# Rrf2-family regulator: a minibinder worked through mutation by mutation

The target is a bacterial transcriptional regulator of the Rrf2 family, proteins that bind DNA to control genes. The sequence used here may be one domain of it. The binder is a 79-residue minibinder made of three helices. All structures and outcomes below are calculated, and none has been tested at the bench.

Target sequence: MQISNATEYAIRAMLHLAANEGNGVLQISTISKAWNIPESFFRKVINNLTRTGLVFSSRGVHGGIMLAKPADQITLLDIIEATEGKIYLNKCLINSDMCDNIPWCSVHSVWGKVQKAFNDILKSKTLKELVSEPEFKTHYAYKVFKGKVILGETSS

Starting binder: SARELRRLLRRLEEEIERLKRLAEREPDDDEIRENINAGKAILRLIRASPSASDVEFLRIVLKFLEEFYRERRRREDDD

Predicted starting complex, target first:
């Protein structure tokens, strides 16, 4: 199972918006340039994030995007569900009609436990917590300074 | 140390203010505004969750921003 490009770009954008919480609206082109996201595809991703209530989008010359909720109220699971929909690790978890073996399947309950663990891990951290990690601070600086700030190396 | 971190954060604030004044003289230079916003974001991230690596990190960020400022002042002087 592999996260889509749409989800990857959404996560990058949401992390950038969380890092800039309090700085007002940010232009879509600024974010797409910093994170190497194709702009036309990125606008589709933003539409999904807006429809699910994670992002505000404003129009016009001074328009842009910003978080629609505080960064401490948005989880990685929220972003993934906004772009992927609900993720079921196995078909039998969708509903009882997906497999006629469910009444006697000893594996079905194992899938339920794995699904709960999957969801719990992705809910365990907010965007605010994610951008507070030391590793994120250095990665953010690397991206926004176009590769000229690298921790652990002498730049010149 | 906590003292060195506070000193470097104050230097970052000062550099952001220098860049703001430069942006007023060069309103069409988007890179100045982008670096101001990046500096402000880094300041807020460190203040919200300080870490042991922030001293080294800030030294590198400040070196870049201070050189960026000097480079832009040289261009301005050439005009």
């Amino acid at each position: 199972m592999q996260i889509s490009n749409a989800t990857e770009y959404a996560i990058r954008a949401m992390l950038h918006l969380a890092a800039n919480e309090g700085n007002g609206v940010l232009q879509i082109s600024t974010i797409s340039k910093a994170w190497n996201i194709p702009e036309s595809f990125f606008r589709k991703v933003i539409n999904n994030l807006t429809r699910t209530g994670l992002v505000f989008s404003s129009r016009g010359v001074h328009g842009g995007i910003m978080l629609a909720k505080p960064a401490d109220q948005i989880t990685l699971l929220d972003i993934i569900e906004a772009t992927e929909g609900k993720i079921y690790l196995n078909k039998c978890l969708i509903n009882s009609d997906m497999c006629d073996n469910i009444p006697w399947c000893s594996v079905h309950s194992v899938w339920g436990k794995v699904q709960k663990a999957f969801n719990d891990i992705l809910k365990s951290k907010t965007l605010k917590e994610l951008v507070s990690e030391p590793e994120f601070k250095t990665h953010y600086a690397y991206k926004v300074f176009k590769g000229k700030v690298i921790l652990g190396e002498t730049s010149s | 140390s906590a003292r060195e971190l506070r000193r470097l954060l104050r230097r970052l604030e000062e550099e952001i203010e220098r860049l703001k004044r430069l942006a007023e003289r060069e309103p069409d230079d988007d890179e100045i505004r982008e670096n101001i916003n990046a500096g402000k974001a880094i300041l807020r991230l460190i203040r919200a969750s300080p870490s042991a690596s922030d001293v080294e990190f800030l030294r590198i960020v400040l070196k870049f921003l201070e050189e960026f400022y000097r480079e832009r002042r040289r261009r301005e002087d050439d005009d």

The site on the target combines greasy and charged surface. A19, V131, F136, Y140, A141, V144 and F145 offer hydrophobic or aromatic surface from helices, and V149 and L151 add more from a loop. Among them stand four lysines: K33, K137, K146 and K148.

The starting binder meets this surface with helix 2, helix 3 and the loop between them, while helix 1 stays behind. Its L45 reaches A19, V131, F136 and K137, and I42 sits against Y140 and F145. E34 forms salt bridges with K33 and K146, and D54 forms one with K137. On helix 3, F57, I60, V61 and F64 line the side facing K137, F145 and V149.

In each round, mutations are made to the baseline, the best design so far. The starting binder is the first baseline.

## Round 1: R44N + F64Y

What happens when R44, on helix 2, becomes the shorter, uncharged asparagine, and F64, on helix 3, gains a hydroxyl as tyrosine?

Result: The pair is predicted to strengthen binding, and both mutations join the baseline. R44 bonded to the backbone of the target's G22 and to N23; N44 instead bonds to the backbone of A19 and E21. Y64 keeps F64's contacts with F145, K148 and V149. Elsewhere, R33 gains a hydrogen bond to Q27 and L45 reaches Y140. The new polar contacts may help, but the two mutations were not separated.

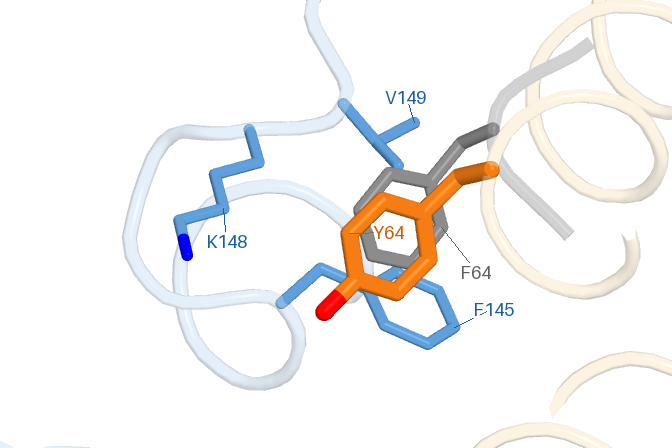
F64Y with the target's F145, K148 and V149: the old side chain is gray, the new one orange and the target's residues blue. Here and below, any dashes link polar atoms that lie close in one sampled model; the text follows the consensus of the predictions, so the two can differ.

## Round 2: N35P + F57M

Can helix 2 take a proline at position 35 while F57, on helix 3, becomes the flexible methionine?

Result: The modelled interface deteriorates, and the baseline stays as it was. N35 made only a light contact with the target's F145, and P35 makes none that lasts. M57 still touches K137 and A141 but loses T138 and L151. E34 also loses its salt bridge with K33. Proline fits poorly inside helices, which may be part of the cause, though M57 could share it.

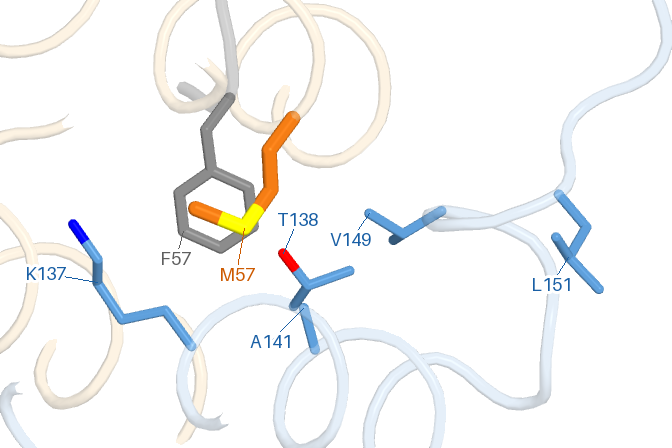
F57M with the target's K137, T138, A141, V149 and L151.

## Round 3: E14R + I42M + F57L

What if position 57 takes leucine instead, I42 on helix 2 becomes methionine, and E14 on helix 1 switches from negative to positive?

Result: This trio comes out ahead in the prediction, and all three mutations are carried forward. M42 keeps Y140 and F145 and adds A141, perhaps because methionine is long and flexible. L57 is smaller than F57 and gives up T138 and A141, but holds K137 and L151. Position 14 has no steady contact with the target before or after. Some contacts are lost too, including the bond from R33 to Q27, so the gain cannot be pinned on one mutation.

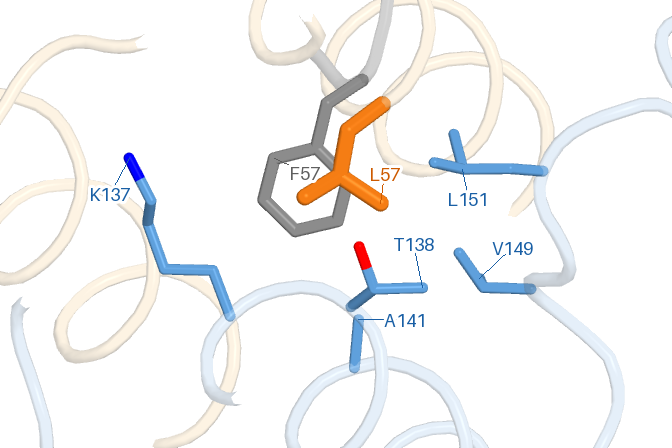
F57L with the target's K137, T138, A141, V149 and L151.

## Round 4: I46V + I60Q

Does it pay to trim I46 on helix 2 to valine, and to replace the greasy I60 on helix 3 with polar glutamine?

Result: The change is computed to be favorable, and both mutations enter the baseline. V46 makes the same faint contact with K137 as I46 did. I60 lay against V149 and L151, whereas Q60 only grazes V149 and I150. Meanwhile R33 regains its bond to Q27, N44 bonds again to the backbone of A19, and L57 regains T138. Glutamine may simply suit a lightly covered spot better than a greasy side chain.

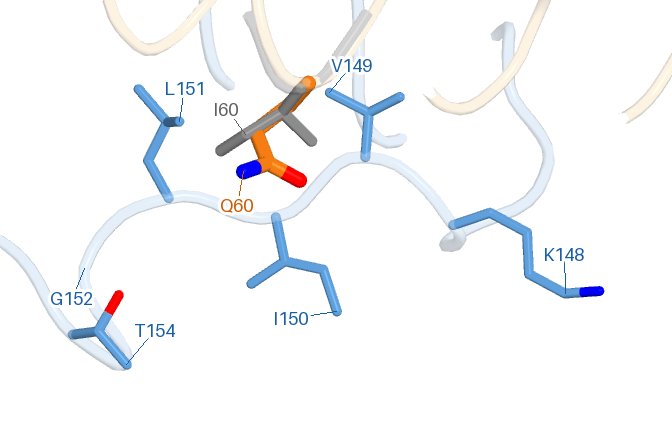
I60Q with the target's K148, V149, I150, L151, G152 and T154.

## Round 5: E31Q + D54N

Both mutations swap an acid for its uncharged amide, E31 on helix 2 and D54 at the start of helix 3. Can the interface spare the two charges?

Result: Binding is predicted to weaken severely, so the baseline is kept. In it, E31 pairs with the target's K146 and D54 with K137. The variant gives no reliable placement, so its new contacts cannot be read. The likely reason is that neutral amides cannot form salt bridges with those lysines, but the round does not show which loss matters more.

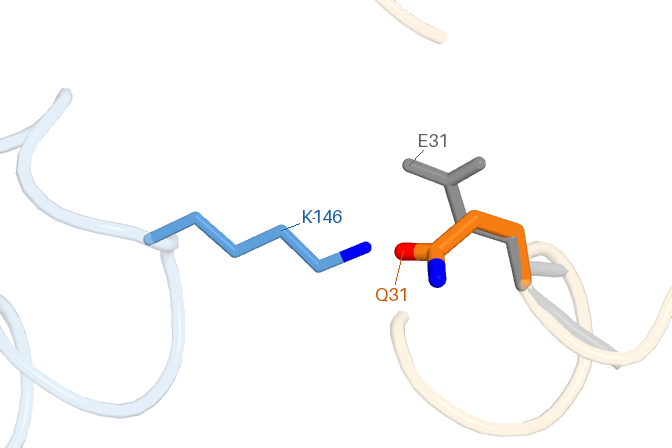
E31Q, laid onto the earlier design's pose, with the target's K146.

## Round 6: L45D + V46Y

What becomes of helix 2 when L45 turns into a charged aspartate and its neighbor V46 into a large tyrosine?

Result: The variant falls far behind in the prediction, and the baseline is unchanged. L45 touches A19, V131, F136, K137 and Y140, a largely greasy patch, while V46 only brushes K137. The variant's own contacts are unknown because its pose is not dependable. A charged side chain is probably a poor match for that patch, though Y46 may add to the damage.

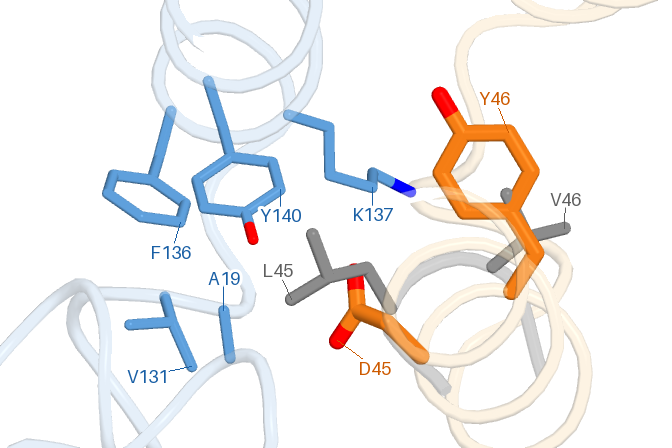
L45D and V46Y, laid onto the earlier design's pose, with the target's A19, V131, F136, K137 and Y140.

## Round 7: R18K + E66K

Now a lysine replaces R18 on helix 1, and another replaces E66 on helix 3. Does either matter?

Result: The prediction barely moves, and the baseline stands. Neither position has a steady contact with the target, before or after. R18K keeps the positive charge and E66K reverses a negative one, yet away from the interface neither seems to count for much.

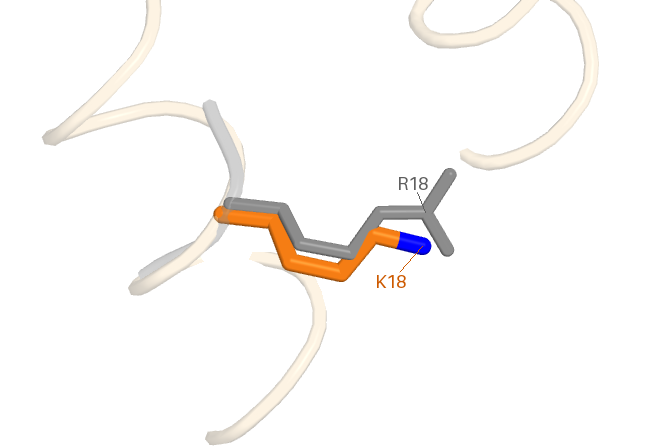
R18K, with no target residue close enough to be drawn.

## Round 8: L45Q + S51V + V61L

Suppose L45 becomes glutamine, which is polar but uncharged, while S51 in the loop becomes valine and V61 on helix 3 becomes leucine. Does the interface hold?

Result: The trio is computed to be strongly unfavorable, and the baseline remains. L45 covers the greasy patch around F136 and Y140, S51 touches P134 and bonds to K137, and V61 rests on F145 and V149. No trustworthy pose shows what replaces these contacts. Polar Q45 in greasy surroundings is a plausible cause, but valine at 51 also cannot make a side-chain hydrogen bond.

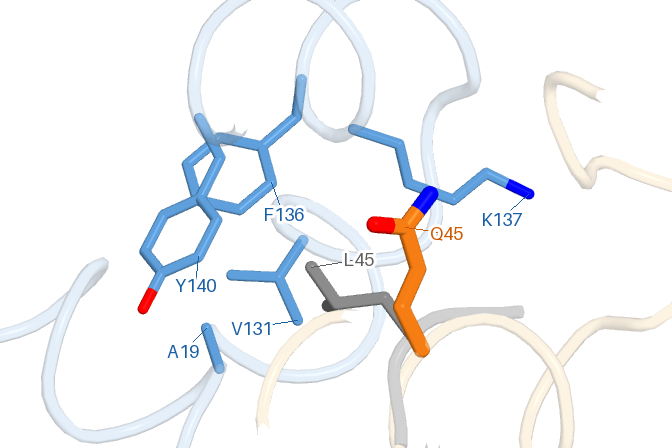
L45Q, laid onto the earlier design's pose, with the target's A19, V131, F136, K137 and Y140.

## Round 9: E31R + E34K

Two acids on helix 2 become bases. How does the target's surface respond to the reversed charges?

Result: The modelled interface deteriorates sharply, and the mutations are dropped. E31 had paired with K146, but R31 finds no lasting contact. E34 had paired with K33, while K34 lies against T30 with its positive charge close to that same lysine. Contacts from N37 to L26 and from E56 to L151 also disappear. Repulsion between like charges is the simplest explanation.

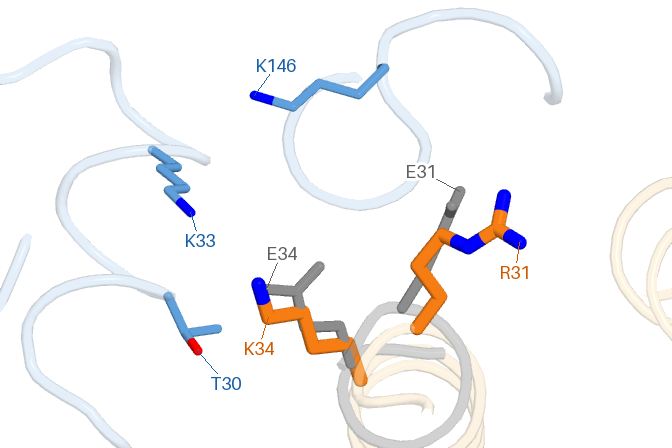
E34K and E31R with the target's T30, K33 and K146.

## Round 10: Q60I + Y64F

What if two helix 3 positions return to their starting residues, isoleucine at 60 and phenylalanine at 64?

Result: This pair lands well behind the baseline in the prediction, so Q60 and Y64 stay. I60 packs more firmly on V149 than Q60 did, but F64 keeps only F145 and loses K148 and V149. The salt bridge from E31 to K146 is gone, as is the bond from R33 to Q27. The extra greasy contact evidently does not make up for these losses, though the two mutations cannot be told apart.

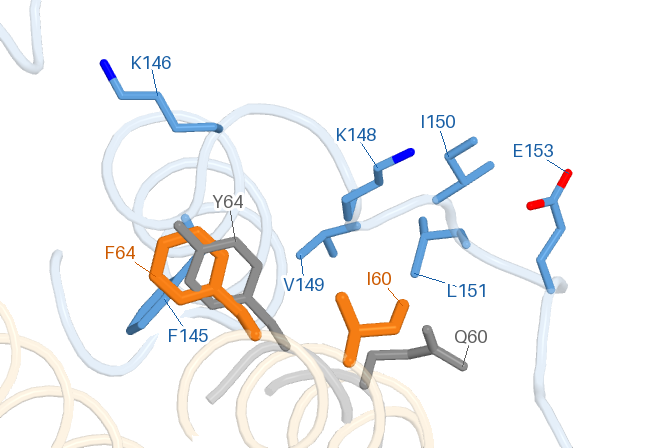
Y64F and Q60I with the target's F145, K146, K148, V149, I150, L151 and E153.

## Round 11: N44H + D54S + Y64R

Three polar or charged replacements arrive together: histidine at 44 on helix 2, serine at 54 and arginine at 64, both on helix 3. Can they stand in for the originals?

Result: Binding is predicted to weaken greatly, and the baseline is retained. N44 bonds to the backbone of A19 and E21, D54 pairs with K137, and Y64 touches F145, K148 and V149. The variant has no dependable pose to compare. Removing a negative charge near K137 and adding a positive one near K148 probably hurts, but the share of each mutation is unknown.

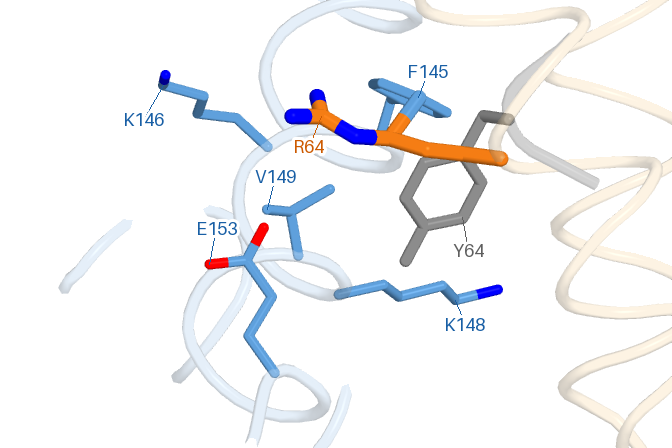
Y64R with the target's F145, K146, K148, V149 and E153.

## Round 12: P50F + L57H

Would an aromatic ring help in the loop at position 50, with histidine in place of L57 on helix 3?

Result: The pair comes out far behind in the prediction and is not kept. F50 touches K137 as faintly as P50 did. H57 trades K137 for L151 while holding T138. E34 moves from its salt bridge with K33 to a hydrogen bond with T30, and R33 loses Q27. Histidine is more polar than leucine and may suit this spot less well, but F50 is not cleared of blame.

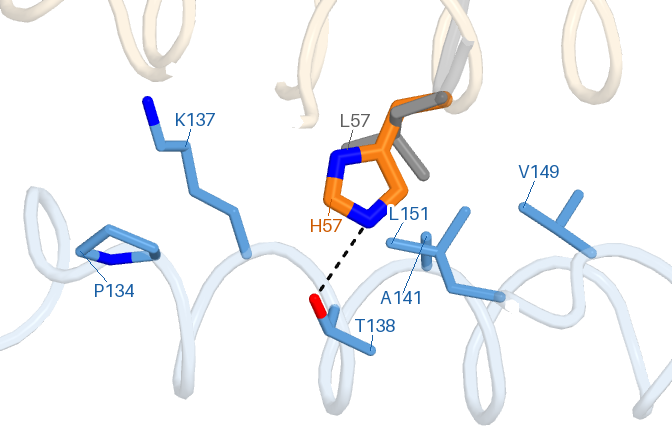
L57H with the target's P134, K137, T138, A141, V149 and L151.

## Round 13: E31D + N35S

Here E31 keeps its charge but shortens to aspartate, and N35, also on helix 2, shrinks to serine. Is the charge enough?

Result: The change is computed to be unfavorable, and the baseline holds. D31 still pairs with K146. S35 loses the slight contact N35 had with F145, and L57 lets go of T138. These small differences do not fully explain the drop.

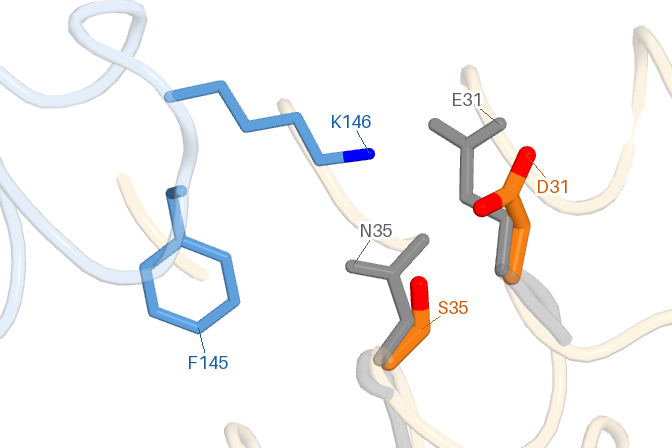
E31D and N35S with the target's F145 and K146.

## Round 14: M42F + E56M

Could phenylalanine at 42 on helix 2 make better use of the aromatic surface, with methionine replacing E56 on helix 3?

Result: The prediction turns strongly against this pair, and M42 and E56 remain. F42 keeps A141 and F145 but loses Y140, and M56 loses the contact E56 made with L151. Q60 gains contacts with V149 and I150, yet N37 drops L26 and R33 drops Q27. The stiffer, bulkier ring may fit less easily than methionine, although M56 could also contribute.

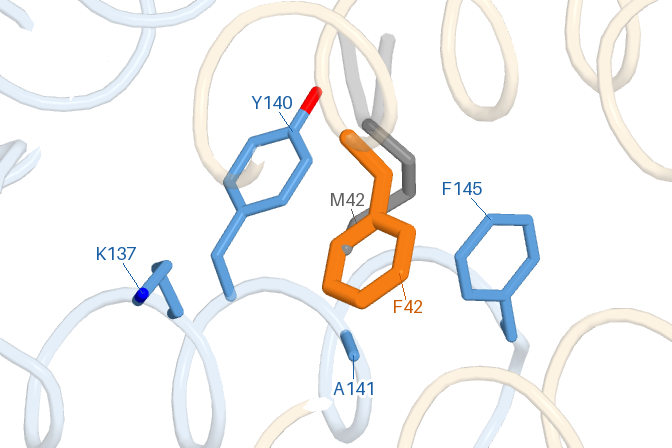
M42F with the target's K137, Y140, A141 and F145.

## Round 15: R33A + S49A + V61I

What is lost when R33 on helix 2 and S49 in the loop are cut back to alanine, while V61 on helix 3 grows to isoleucine?

Result: The three together make almost no difference to predicted binding, and the baseline is left alone. A33 loses the bond to Q27. A49 loses its side-chain bond to the backbone of S132, but still packs there and keeps its own backbone bond to K137. I61 touches F145 and V149 just as V61 did. The lost hydrogen bonds may matter little, or one change may offset another.

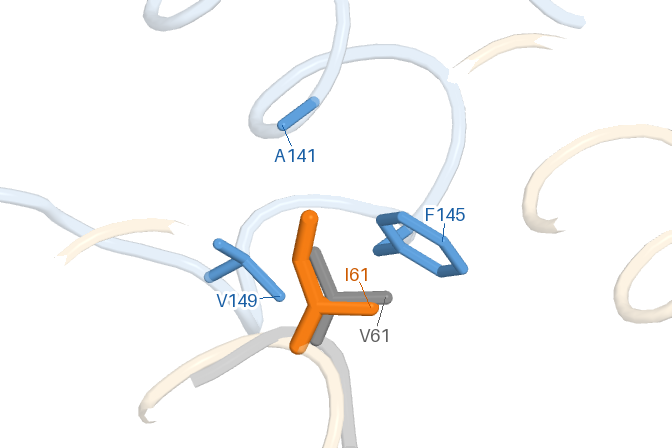
V61I with the target's A141, F145 and V149.

## Round 16: M42I + Q60I

And if isoleucine returns at both 42 and 60?

Result: The modelled interface is worse than the baseline's, so neither mutation is adopted. I42 holds Y140 and A141 but gives up F145. I60 packs on V149 and L151, more than Q60 manages, yet E34 loses its salt bridge with K33 and N37 loses L26. Isoleucine's shorter reach may explain the lost F145 contact, but not necessarily the whole result.

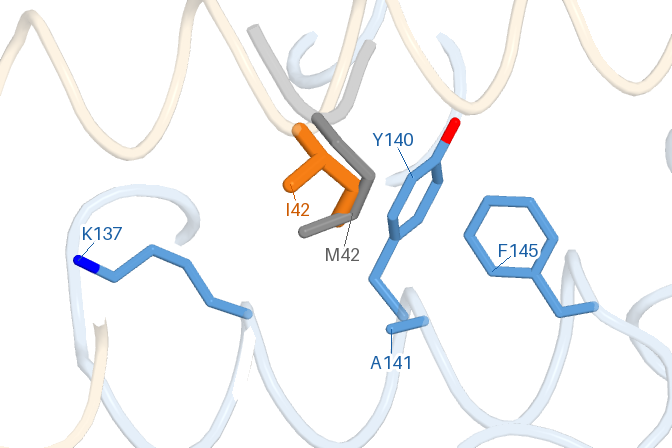
M42I with the target's K137, Y140, A141 and F145.

## The overall best design

The best design is the baseline from round 4. It carries E14R, I42M, R44N, I46V, F57L, I60Q and F64Y, and is predicted to bind far better than the starting binder.

Final binder: SARELRRLLRRLEREIERLKRLAEREPDDDEIRENINAGKAMLNLVRASPSASDVELLRQVLKYLEEFYRERRRREDDD

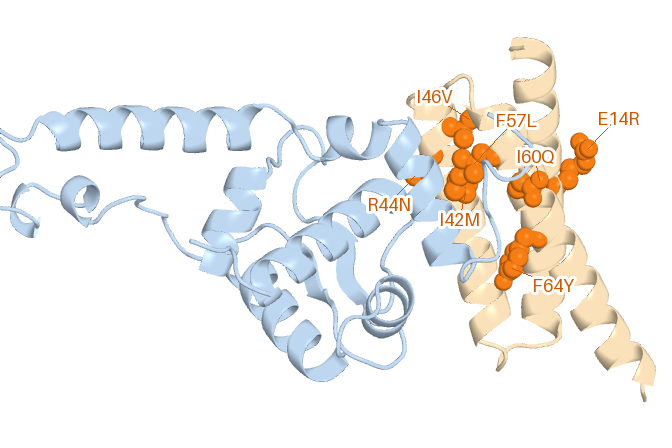
The whole final complex, with the target in pale blue, the binder in pale orange and the side chains that differ from the start as orange spheres.

## What this target wants from a binder

The predictions favor a greasy center ringed by negative charge. At the center, L45 covers A19, V131, F136, K137 and Y140. Aspartate and glutamine there both coincide with large losses, always alongside other mutations, so a hydrophobic side chain is the safer choice. At 42, methionine looks better than isoleucine or phenylalanine for the surface formed by Y140, A141 and F145. At 57, leucine is in the best design, while the variants with methionine and histidine fell behind.

Acids should face the lysines: E31 toward K146, E34 toward K33 and D54 toward K137. Neutral or positive replacements at these positions appear only in variants with large predicted losses. Even the shorter acid at 31 came with a decline, though N35S was changed alongside it.

At the edge, tyrosine at 64 is favored over phenylalanine or arginine, and glutamine at 60 over isoleucine, even though isoleucine makes more contact. More contact is therefore not a reliable guide by itself. N44 offers useful-looking bonds to the target's backbone, but its worth was never isolated.

Avoid polar or charged groups in the greasy center, positive charge beside the lysines, and proline within helix 2. Positions 18 and 66, away from the interface, appear free to vary, and the combined changes at 33, 49 and 61 were also tolerated.